An arginine, with a second one beside it, sits in a loop between strands of the target, a thioesterase from Alphaproteobacteria. A 94-residue minibinder is modelled against this loop and the adjoining sheet. All structures and binding effects here are computed, not measured.

Target sequence: MTLAKVQGLIASGGTPPIGETLGFRLVDAGDGWAAFEGVPGPEHYNPMGTVHGGYAATLLDSACGIAVVTKLADDQAMTTLELKTSYLKAMTGTTGTVRAEGRVISIGRRVAYTEASLTDEAGRLLATASSTLLVMGA

Starting binder sequence: GPWEVEADLEVEEDQTVGVVVLLDDGELTVAVFPEGSDLQEFDIPAELVDIVSEDLDVLILPVPRDEDAEVVFHGIEIVVEADGDRIHVRVRQA

The predicted pose of the binder on its target:
Amino acid sequence: MTLAKVQGLIASGGTPPIGETLGFRLVDAGDGWAAFEGVPGPEHYNPMGTVHGGYAATLLDSACGIAVVTKLADDQAMTTLELKTSYLKAMTGTTGTVRAEGRVISIGRRVAYTEASLTDEAGRLLATASSTLLVMGA
Amino acid sequence: GPWEVEADLEVEEDQTVGVVVLLDDGELTVAVFPEGSDLQEFDIPAELVDIVSEDLDVLILPVPRDEDAEVVFHGIEIVVEADGDRIHVRVRQA
């Protein structure tokens, strides 16, 4: 999959299947970056009544992964080797739209390193991630 | 084998250095990077790698700027030495 195919998916209103499950979508991408948006709600809560860290982590992971896909040739693939997240501000059903933007910091033949941030509508930082990915040939 | 990977990196305060060692069907790849910065990647061909590995094996070693590390991974020695704002990484067959 390539940048052109990612941009085609966005234009057709498509989203990766995990986005359908969790209610978030791929909204934009360019060379070495991608953005997802979602609206967290009570269906995403942990038992303590705030948005589960896994919701944020899935958005951040998706942004890192698609950012790498935009750098790949059509006969290449990738997979996540490590995702590290830091949670800075709790989310609730009143947080509104959140945006995860991921970018390739560095990419070689076999290894990519990425970073992502999750922000609210006011641009306040909610969480961050770094991720190491494997690049695989056809 | 008579191979060695060396990298010398300038590292910002509170920055972590990532060392990735990838064994894939006998081929060795080493990537070294300060997190947030460009990586250096080194490939060692399978004929030089004297290690029995037929599947994918991966080590991801994060090393904070002010720490040393020494790890052996499938007979590969990884040494990370901190020196102020610089980190020296050496990878070789043990």

Each mutant is made from and compared with the reference, the best design so far, initially the starting binder. Residues belong to the binder unless marked as the target's.

## Mutant 1

Is Thr29Met/Phe33Leu/Gly36Glu/Val58Leu likely to hurt the interaction?

Result: Yes, it is predicted to hurt badly. In the reference, strand residues Thr29, Phe33 and Val58 rest against target Arg110, Tyr113 and Leu81 respectively, while the loop backbone at Gly36 hydrogen-bonds to target Glu115. The mutant cannot be placed reliably. Glu36 might repel that glutamate, but no change is isolated.

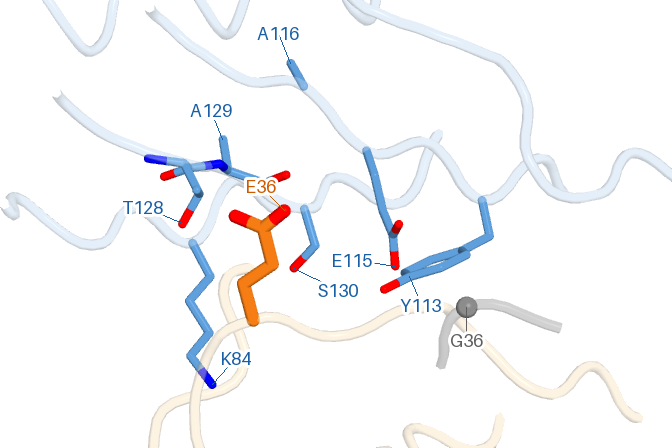
Gly36Glu overlaid on the reference pose, with the old residue gray, the new orange, and target residues including Tyr113 and Glu115 blue. These views use one predicted model apiece and draw its polar contacts as dashes; the text goes by what most predictions agree on, which may be fewer bonds.

## Mutant 2

Does Glu27Tyr/Asp43Glu hurt or help binding?

Result: It hurts predicted binding greatly. Both original acids, on strands 3 and 4, form salt bridges with target Arg109. Removing one and lengthening the other may spoil that pairing, though no dependable pose emerges to show it.

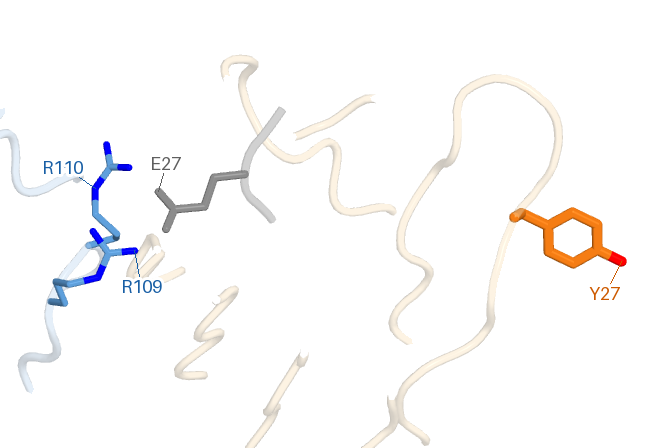
Glu27Tyr overlaid on the reference pose, near target Arg109 and Arg110.

## Mutant 3

Is Asp24Phe/Phe33Lys/Glu35Ser/Asp43Pro expected to enhance or reduce affinity?

Result: It is expected to reduce it sharply. The acids bridging target Arg110 and Arg109 disappear, as does the ring against target Tyr113, which loop residue Glu35 only grazes. Proline may also distort strand 4, but the mutant's placement is uncertain.

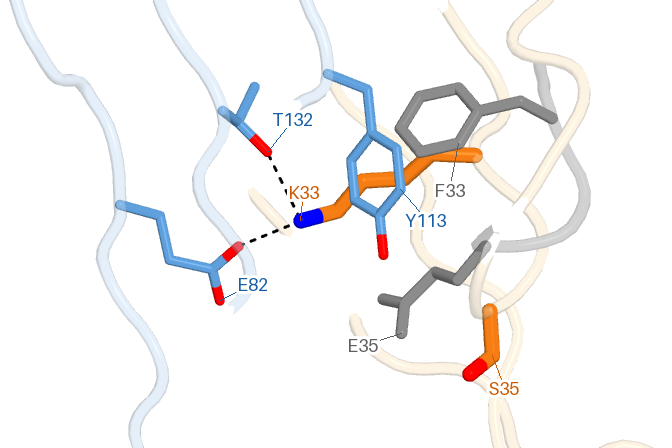
Phe33Lys/Glu35Ser with target Glu82, Tyr113 and Thr132.

## Mutant 4

What is the verdict on Ser37Tyr/Leu39Ser: help, hindrance or neither?

Result: A major predicted hindrance. In this loop, Ser37 makes little contact, whereas Leu39 lies against target Ser106, Ile107 and Val111. A small, polar serine probably cannot replace that packing, although the new contacts are unresolved.

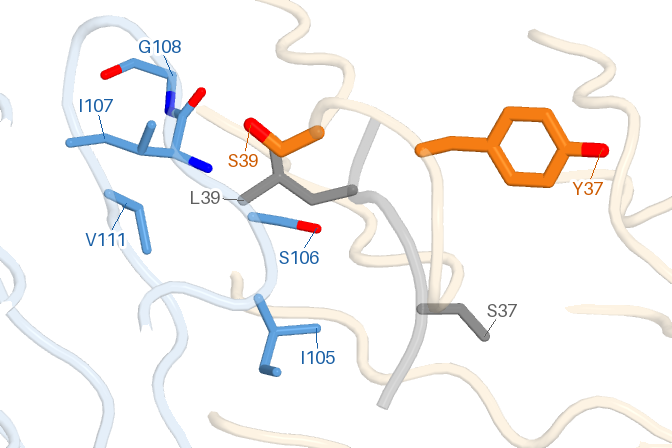
Ser37Tyr/Leu39Ser with target Ser106, Ile107 and Val111.

## Mutant 5

True or false: Val20Leu/Thr29Ile/Asp38Tyr would boost affinity?

Result: False; predicted affinity falls steeply. Strand residues Val20 and Thr29 originally meet target Val111 and Arg110, and loop residue Asp38 skims target Ile105 and Ser106. Larger replacements may crowd the interface, but there is no trustworthy pose to check.

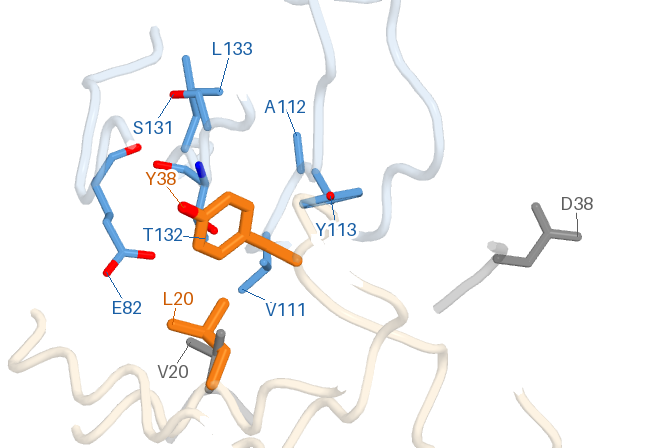
Val20Leu/Asp38Tyr overlaid on the reference pose, with target Val111, Tyr113 and Thr132.

## Mutant 6

Would Leu22Ile/Phe33Trp/Asp38Glu leave binding unaffected?

Result: No, predicted binding rises. On strand 3, Trp33 keeps the contact with target Tyr113 and also reaches target Thr132. Ile22, like leucine, meets target Arg110 and Leu134, and Glu38 stays peripheral. The broader ring is a plausible but unisolated cause. All three changes enter the reference.

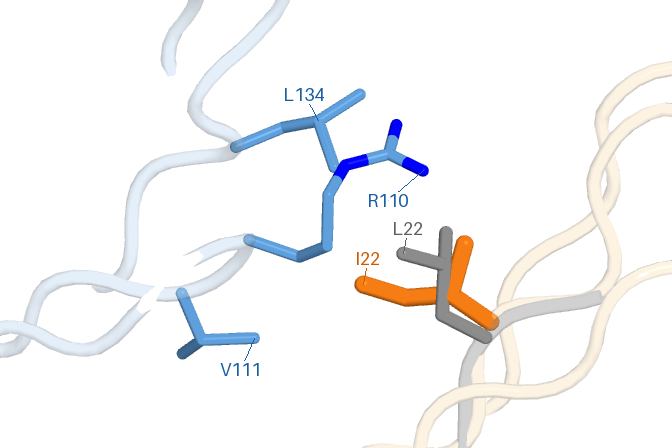
Leu22Ile with target Arg110, Val111 and Leu134.

## Mutant 7

Is Glu27Ala/Ala31Gly likely to harm the interaction?

Result: Yes, the predicted harm is large. Shortening these strand 3 residues removes the salt bridge from Glu27 to target Arg109 and the contact of Ala31 with target Val111. Val20 now meets that valine, but Leu39 loses its packing against target Ser106. Glycine may also loosen the strand.

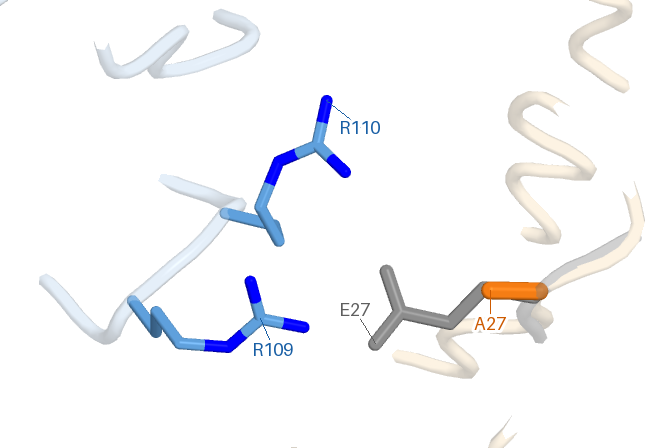
Glu27Ala with target Arg109 and Arg110.

## Mutant 8

Does Val20Leu/Asp24Tyr/Glu38Lys/Leu39Gln help or hurt?

Result: It hurts modelled binding severely. Val20 and Glu38 have little contact to lose, but Asp24 pairs with target Arg110 and Leu39 covers target Val111. Losing that charge and nonpolar surface may matter, though no clear binding arrangement is found.

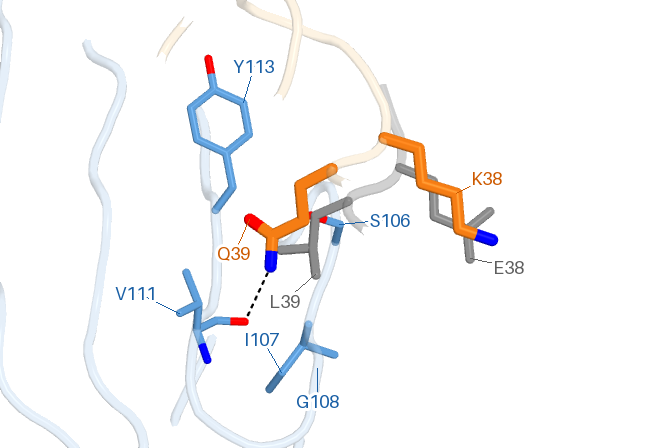
Glu38Lys/Leu39Gln with target Ser106, Val111 and Tyr113.

## Mutant 9

Should Gly18Arg/Asp24Glu enhance or reduce affinity?

Result: It is expected to enhance it. On strand 2, Arg18 forms a salt bridge with target Glu82 where glycine makes no lasting contact, despite approaching the positive target Lys84. Glu24 preserves the bridge to target Arg110. Elsewhere, Trp33 gains target Val111 and Glu27 loses its bridge. The new charge pair may drive the gain, and both changes carry forward.

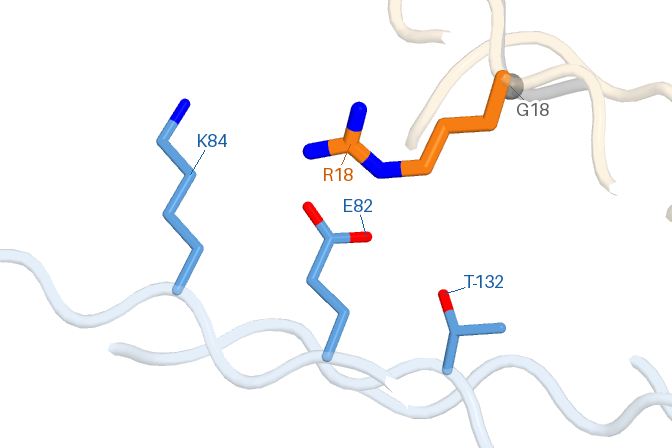
Gly18Arg with target Glu82, Lys84 and Thr132.

## Mutant 10

Is Glu24Leu/Glu27Asp/Glu41Tyr/Asp43Glu a help, a hindrance or neither?

Result: A large hindrance, as computed. On strand 4, Glu41 hydrogen-bonds to the backbone of target Arg109, Arg110 and Val111; tyrosine merely leans on target Gly108. Leu24 touches target Arg110 without a salt bridge. These losses probably dominate, since Glu43 still bridges to target Arg109 and position 27 remains marginal.

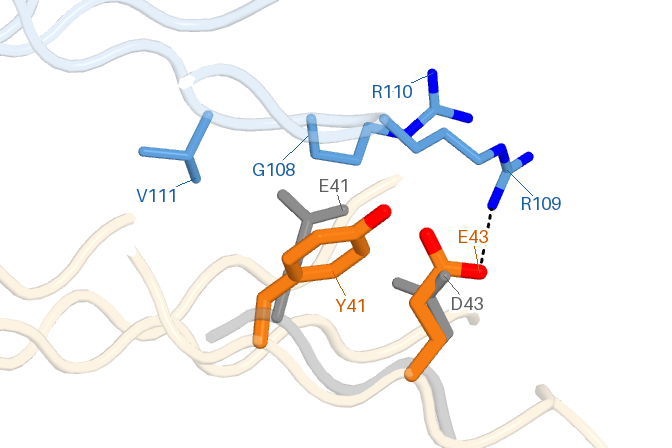
Glu41Tyr/Asp43Glu with target Gly108 through Val111.

## Mutant 11

True or false: Arg18Lys/Ile22Arg would raise affinity?

Result: False; computed affinity drops heavily. Lysine retains the charge suited to target Glu82, with less reach. Arginine replaces a nonpolar contact with target Arg110 and Leu134 and might repel the former, a tentative reading without a reliable pose.

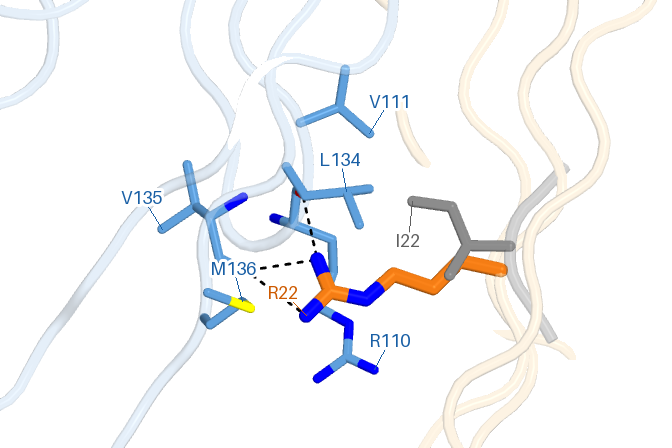
Ile22Arg with target Arg110 and Leu134.

## Mutant 12

Is it true that Ile22Tyr/Glu38Ser leaves binding unchanged?

Result: No, predicted binding drops markedly. Tyr22 still meets target Arg110 and Leu134, Ser38 only brushes target Ser106 where Glu38 packs, and Glu27 gains a bridge to target Arg110. These contacts do not explain so large a loss.

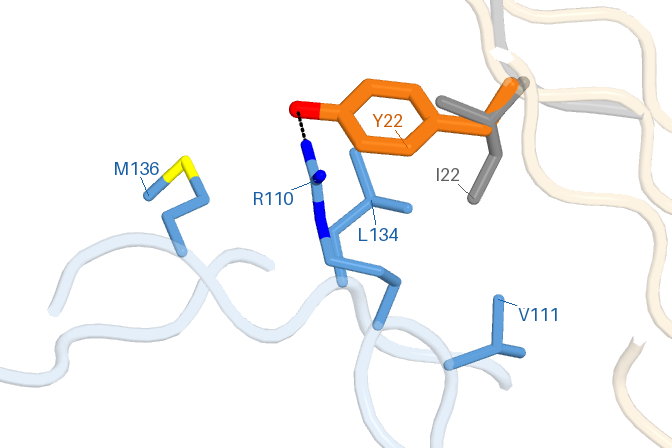
Ile22Tyr with target Arg110, Leu134 and Met136.

## Mutant 13

Is Ile22Leu/Trp33Phe/Leu39Met/Leu56Pro likely to weaken the interaction?

Result: Yes, greatly, in the prediction. Phe33 keeps target Tyr113 but loses target Val111 and Thr132. Pro56 leaves target Leu134 and may disrupt strand 5. Leu22 holds the same partners as isoleucine, and Met39 adds target Ile107 and Ala112, apparently without compensating.

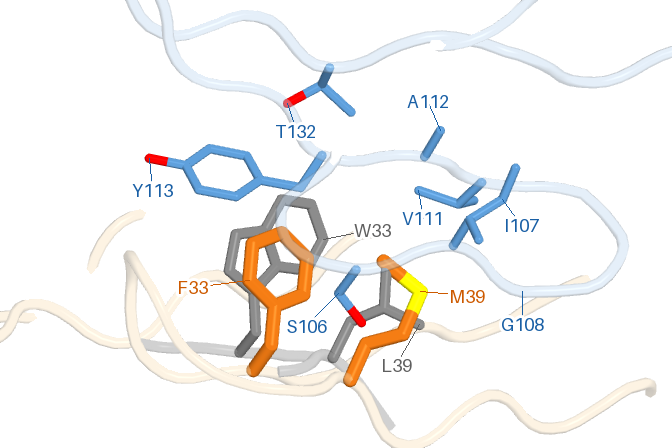
Trp33Phe/Leu39Met with target Ser106, Val111, Tyr113 and Thr132.

## Mutant 14

Does Trp33Ile/Glu41Trp/Asp43Tyr hurt or help?

Result: It is predicted to hurt a great deal. Ile33 retains only target Tyr113. The new strand 4 rings lie against target Arg109, but the backbone hydrogen bonds and salt bridge are gone, suggesting that bulk substitutes poorly for acids here.

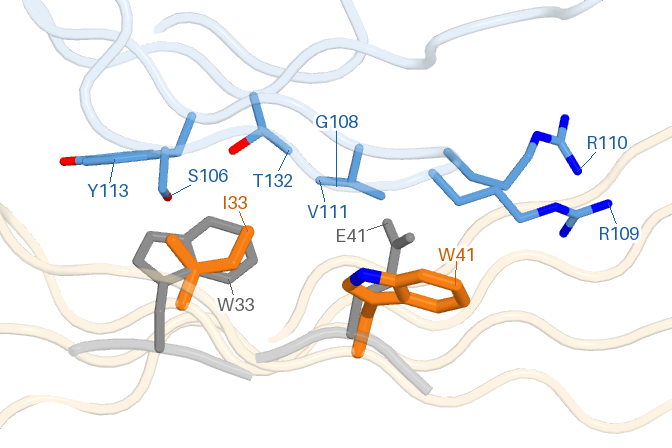
Trp33Ile/Glu41Trp with target Arg109, Val111 and Tyr113.

## Mutant 15

Is Gly1Glu/Ala31Val expected to be affinity-enhancing or affinity-reducing?

Result: It is expected to be reducing. The terminal residue makes no stable contact either way, and Val31 meets target Val111 as alanine does. Thr29 and Leu39 gain contacts while Glu38 loses one, leaving the cause unclear; valine may fit less comfortably.

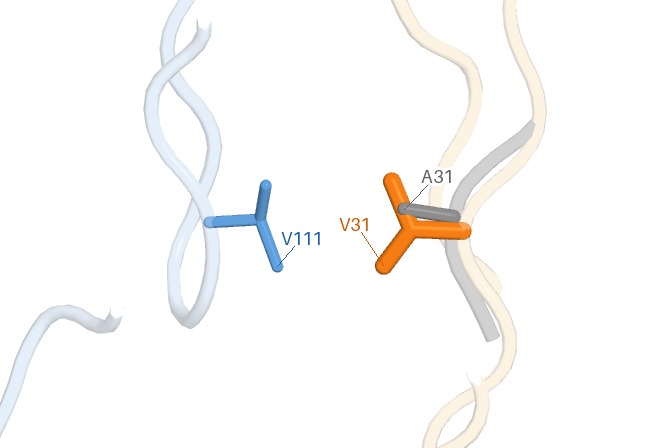
Ala31Val with target Val111.

## Mutant 16

What is the verdict on Ile22Glu/Glu24Tyr/Leu39Ile?

Result: A serious hindrance to predicted binding. The bridge to target Arg110 shifts from position 24 to 22, placing an acid against nonpolar target Leu134, where shedding water may be costly. The loss comes despite Ile39 adding target Ala112 and Tyr113, and Glu27 bridging to target Arg109.

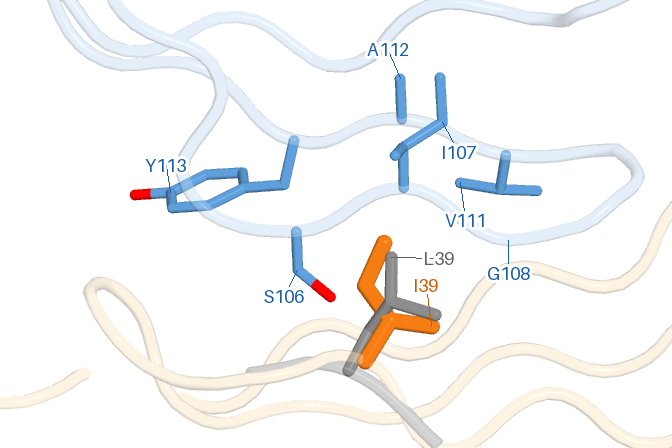
Leu39Ile with target Ser106, Val111, Ala112 and Tyr113.

## Mutant 17

True or false: Trp33Phe/Leu39Met/Glu54Asp/Leu56Pro would boost affinity?

Result: False; modelled affinity falls sharply. Phe33 again gives up target Val111 and Thr132, and Pro56 loses target Leu134. Met39 adds target Ala112, while loop position 54 stays out of contact. The changes shared with mutant 13 are the likely cause, but cannot be separated.

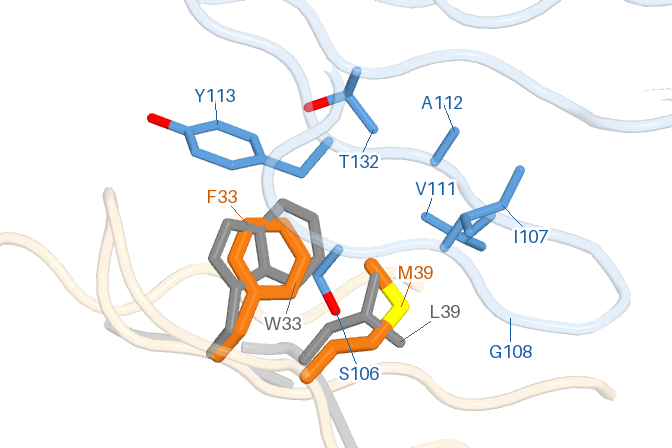
Trp33Phe/Leu39Met with target Val111, Ala112, Tyr113 and Thr132.

## Mutant 18

Would Pro34Ala/Leu48Asp/Asp57Ser/Asp66Gly leave binding as it is?

Result: No, computed binding improves. Strand positions 34 and 57 and loop positions 48 and 66 make no persistent target contact, before or after. Elsewhere, Glu27 gains a salt bridge and Thr29 a hydrogen bond to target Arg109, suggesting an indirect effect through the binder's shape. All four changes join the reference.

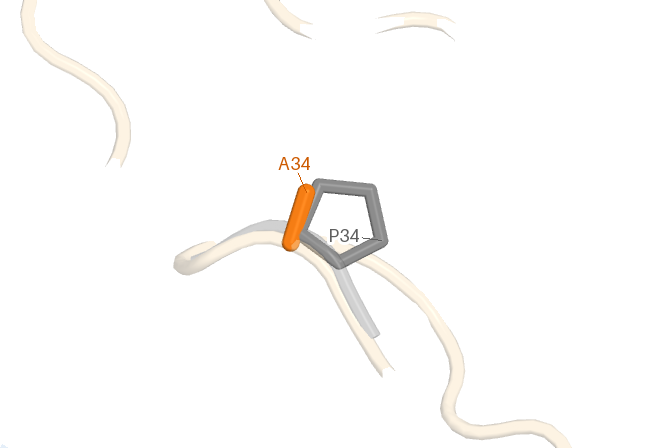
Pro34Ala, with no target residue near enough to draw.

## Mutant 19

Is Glu24His/Leu39Val/Glu41Ala/Asp43Met likely to hurt binding?

Result: Yes, the predicted damage is severe. The changes remove acids that pair with target Arg109 and Arg110 and grip their backbone, and shorten the side chain against target Val111. No convincing pose remains, plausibly because the hold on the target loop is lost.

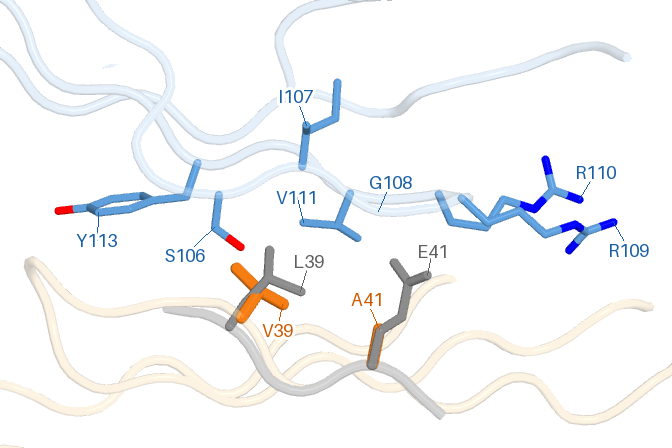
Leu39Val/Glu41Ala with target Ser106 through Val111.

## What does this target want from a binder?

Mutant 18 is the best design overall and is predicted to bind far better than the start. It combines the changes of mutants 6, 9 and 18.

Final binder sequence: GPWEVEADLEVEEDQTVRVVVILEDGELTVAVWAEGSELQEFDIPAEDVDIVSEDLSVLILPVPRGEDAEVVFHGIEIVVEADGDRIHVRVRQA

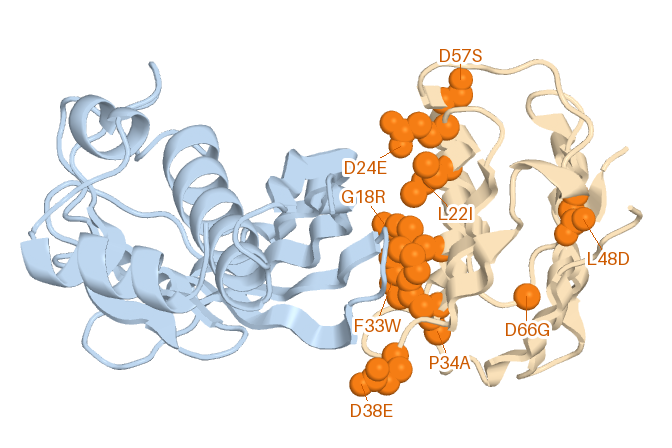
The final complex, with the target pale blue, the binder pale orange and side chains that differ from the start as orange spheres.

The predictions favor acids around the target's arginine loop: Glu41 for its backbone, Glu27 and Asp43 for target Arg109, and Glu24 for target Arg110. Across the sheet, they favor a long positive side chain, Arg18, opposite target Glu82.

Between these charges, the favored design offers nonpolar packing. Broad Trp33 spans target Val111, Tyr113 and Thr132, small Ala31 and aliphatic Leu39 meet target Val111, Ile22 covers target Leu134, and Val58 and Ile60 rest on target Leu81. The backbone at Gly36 and Leu39 adds hydrogen bonds to target Tyr113 and Ser106.

The predictions disfavor mutants that strip away those acids, shrink Trp33, resize Ala31, replace Leu39, put charge or a ring at position 22, or introduce proline at 43 or 56. Because every mutant combines changes, each single-position preference remains an inference.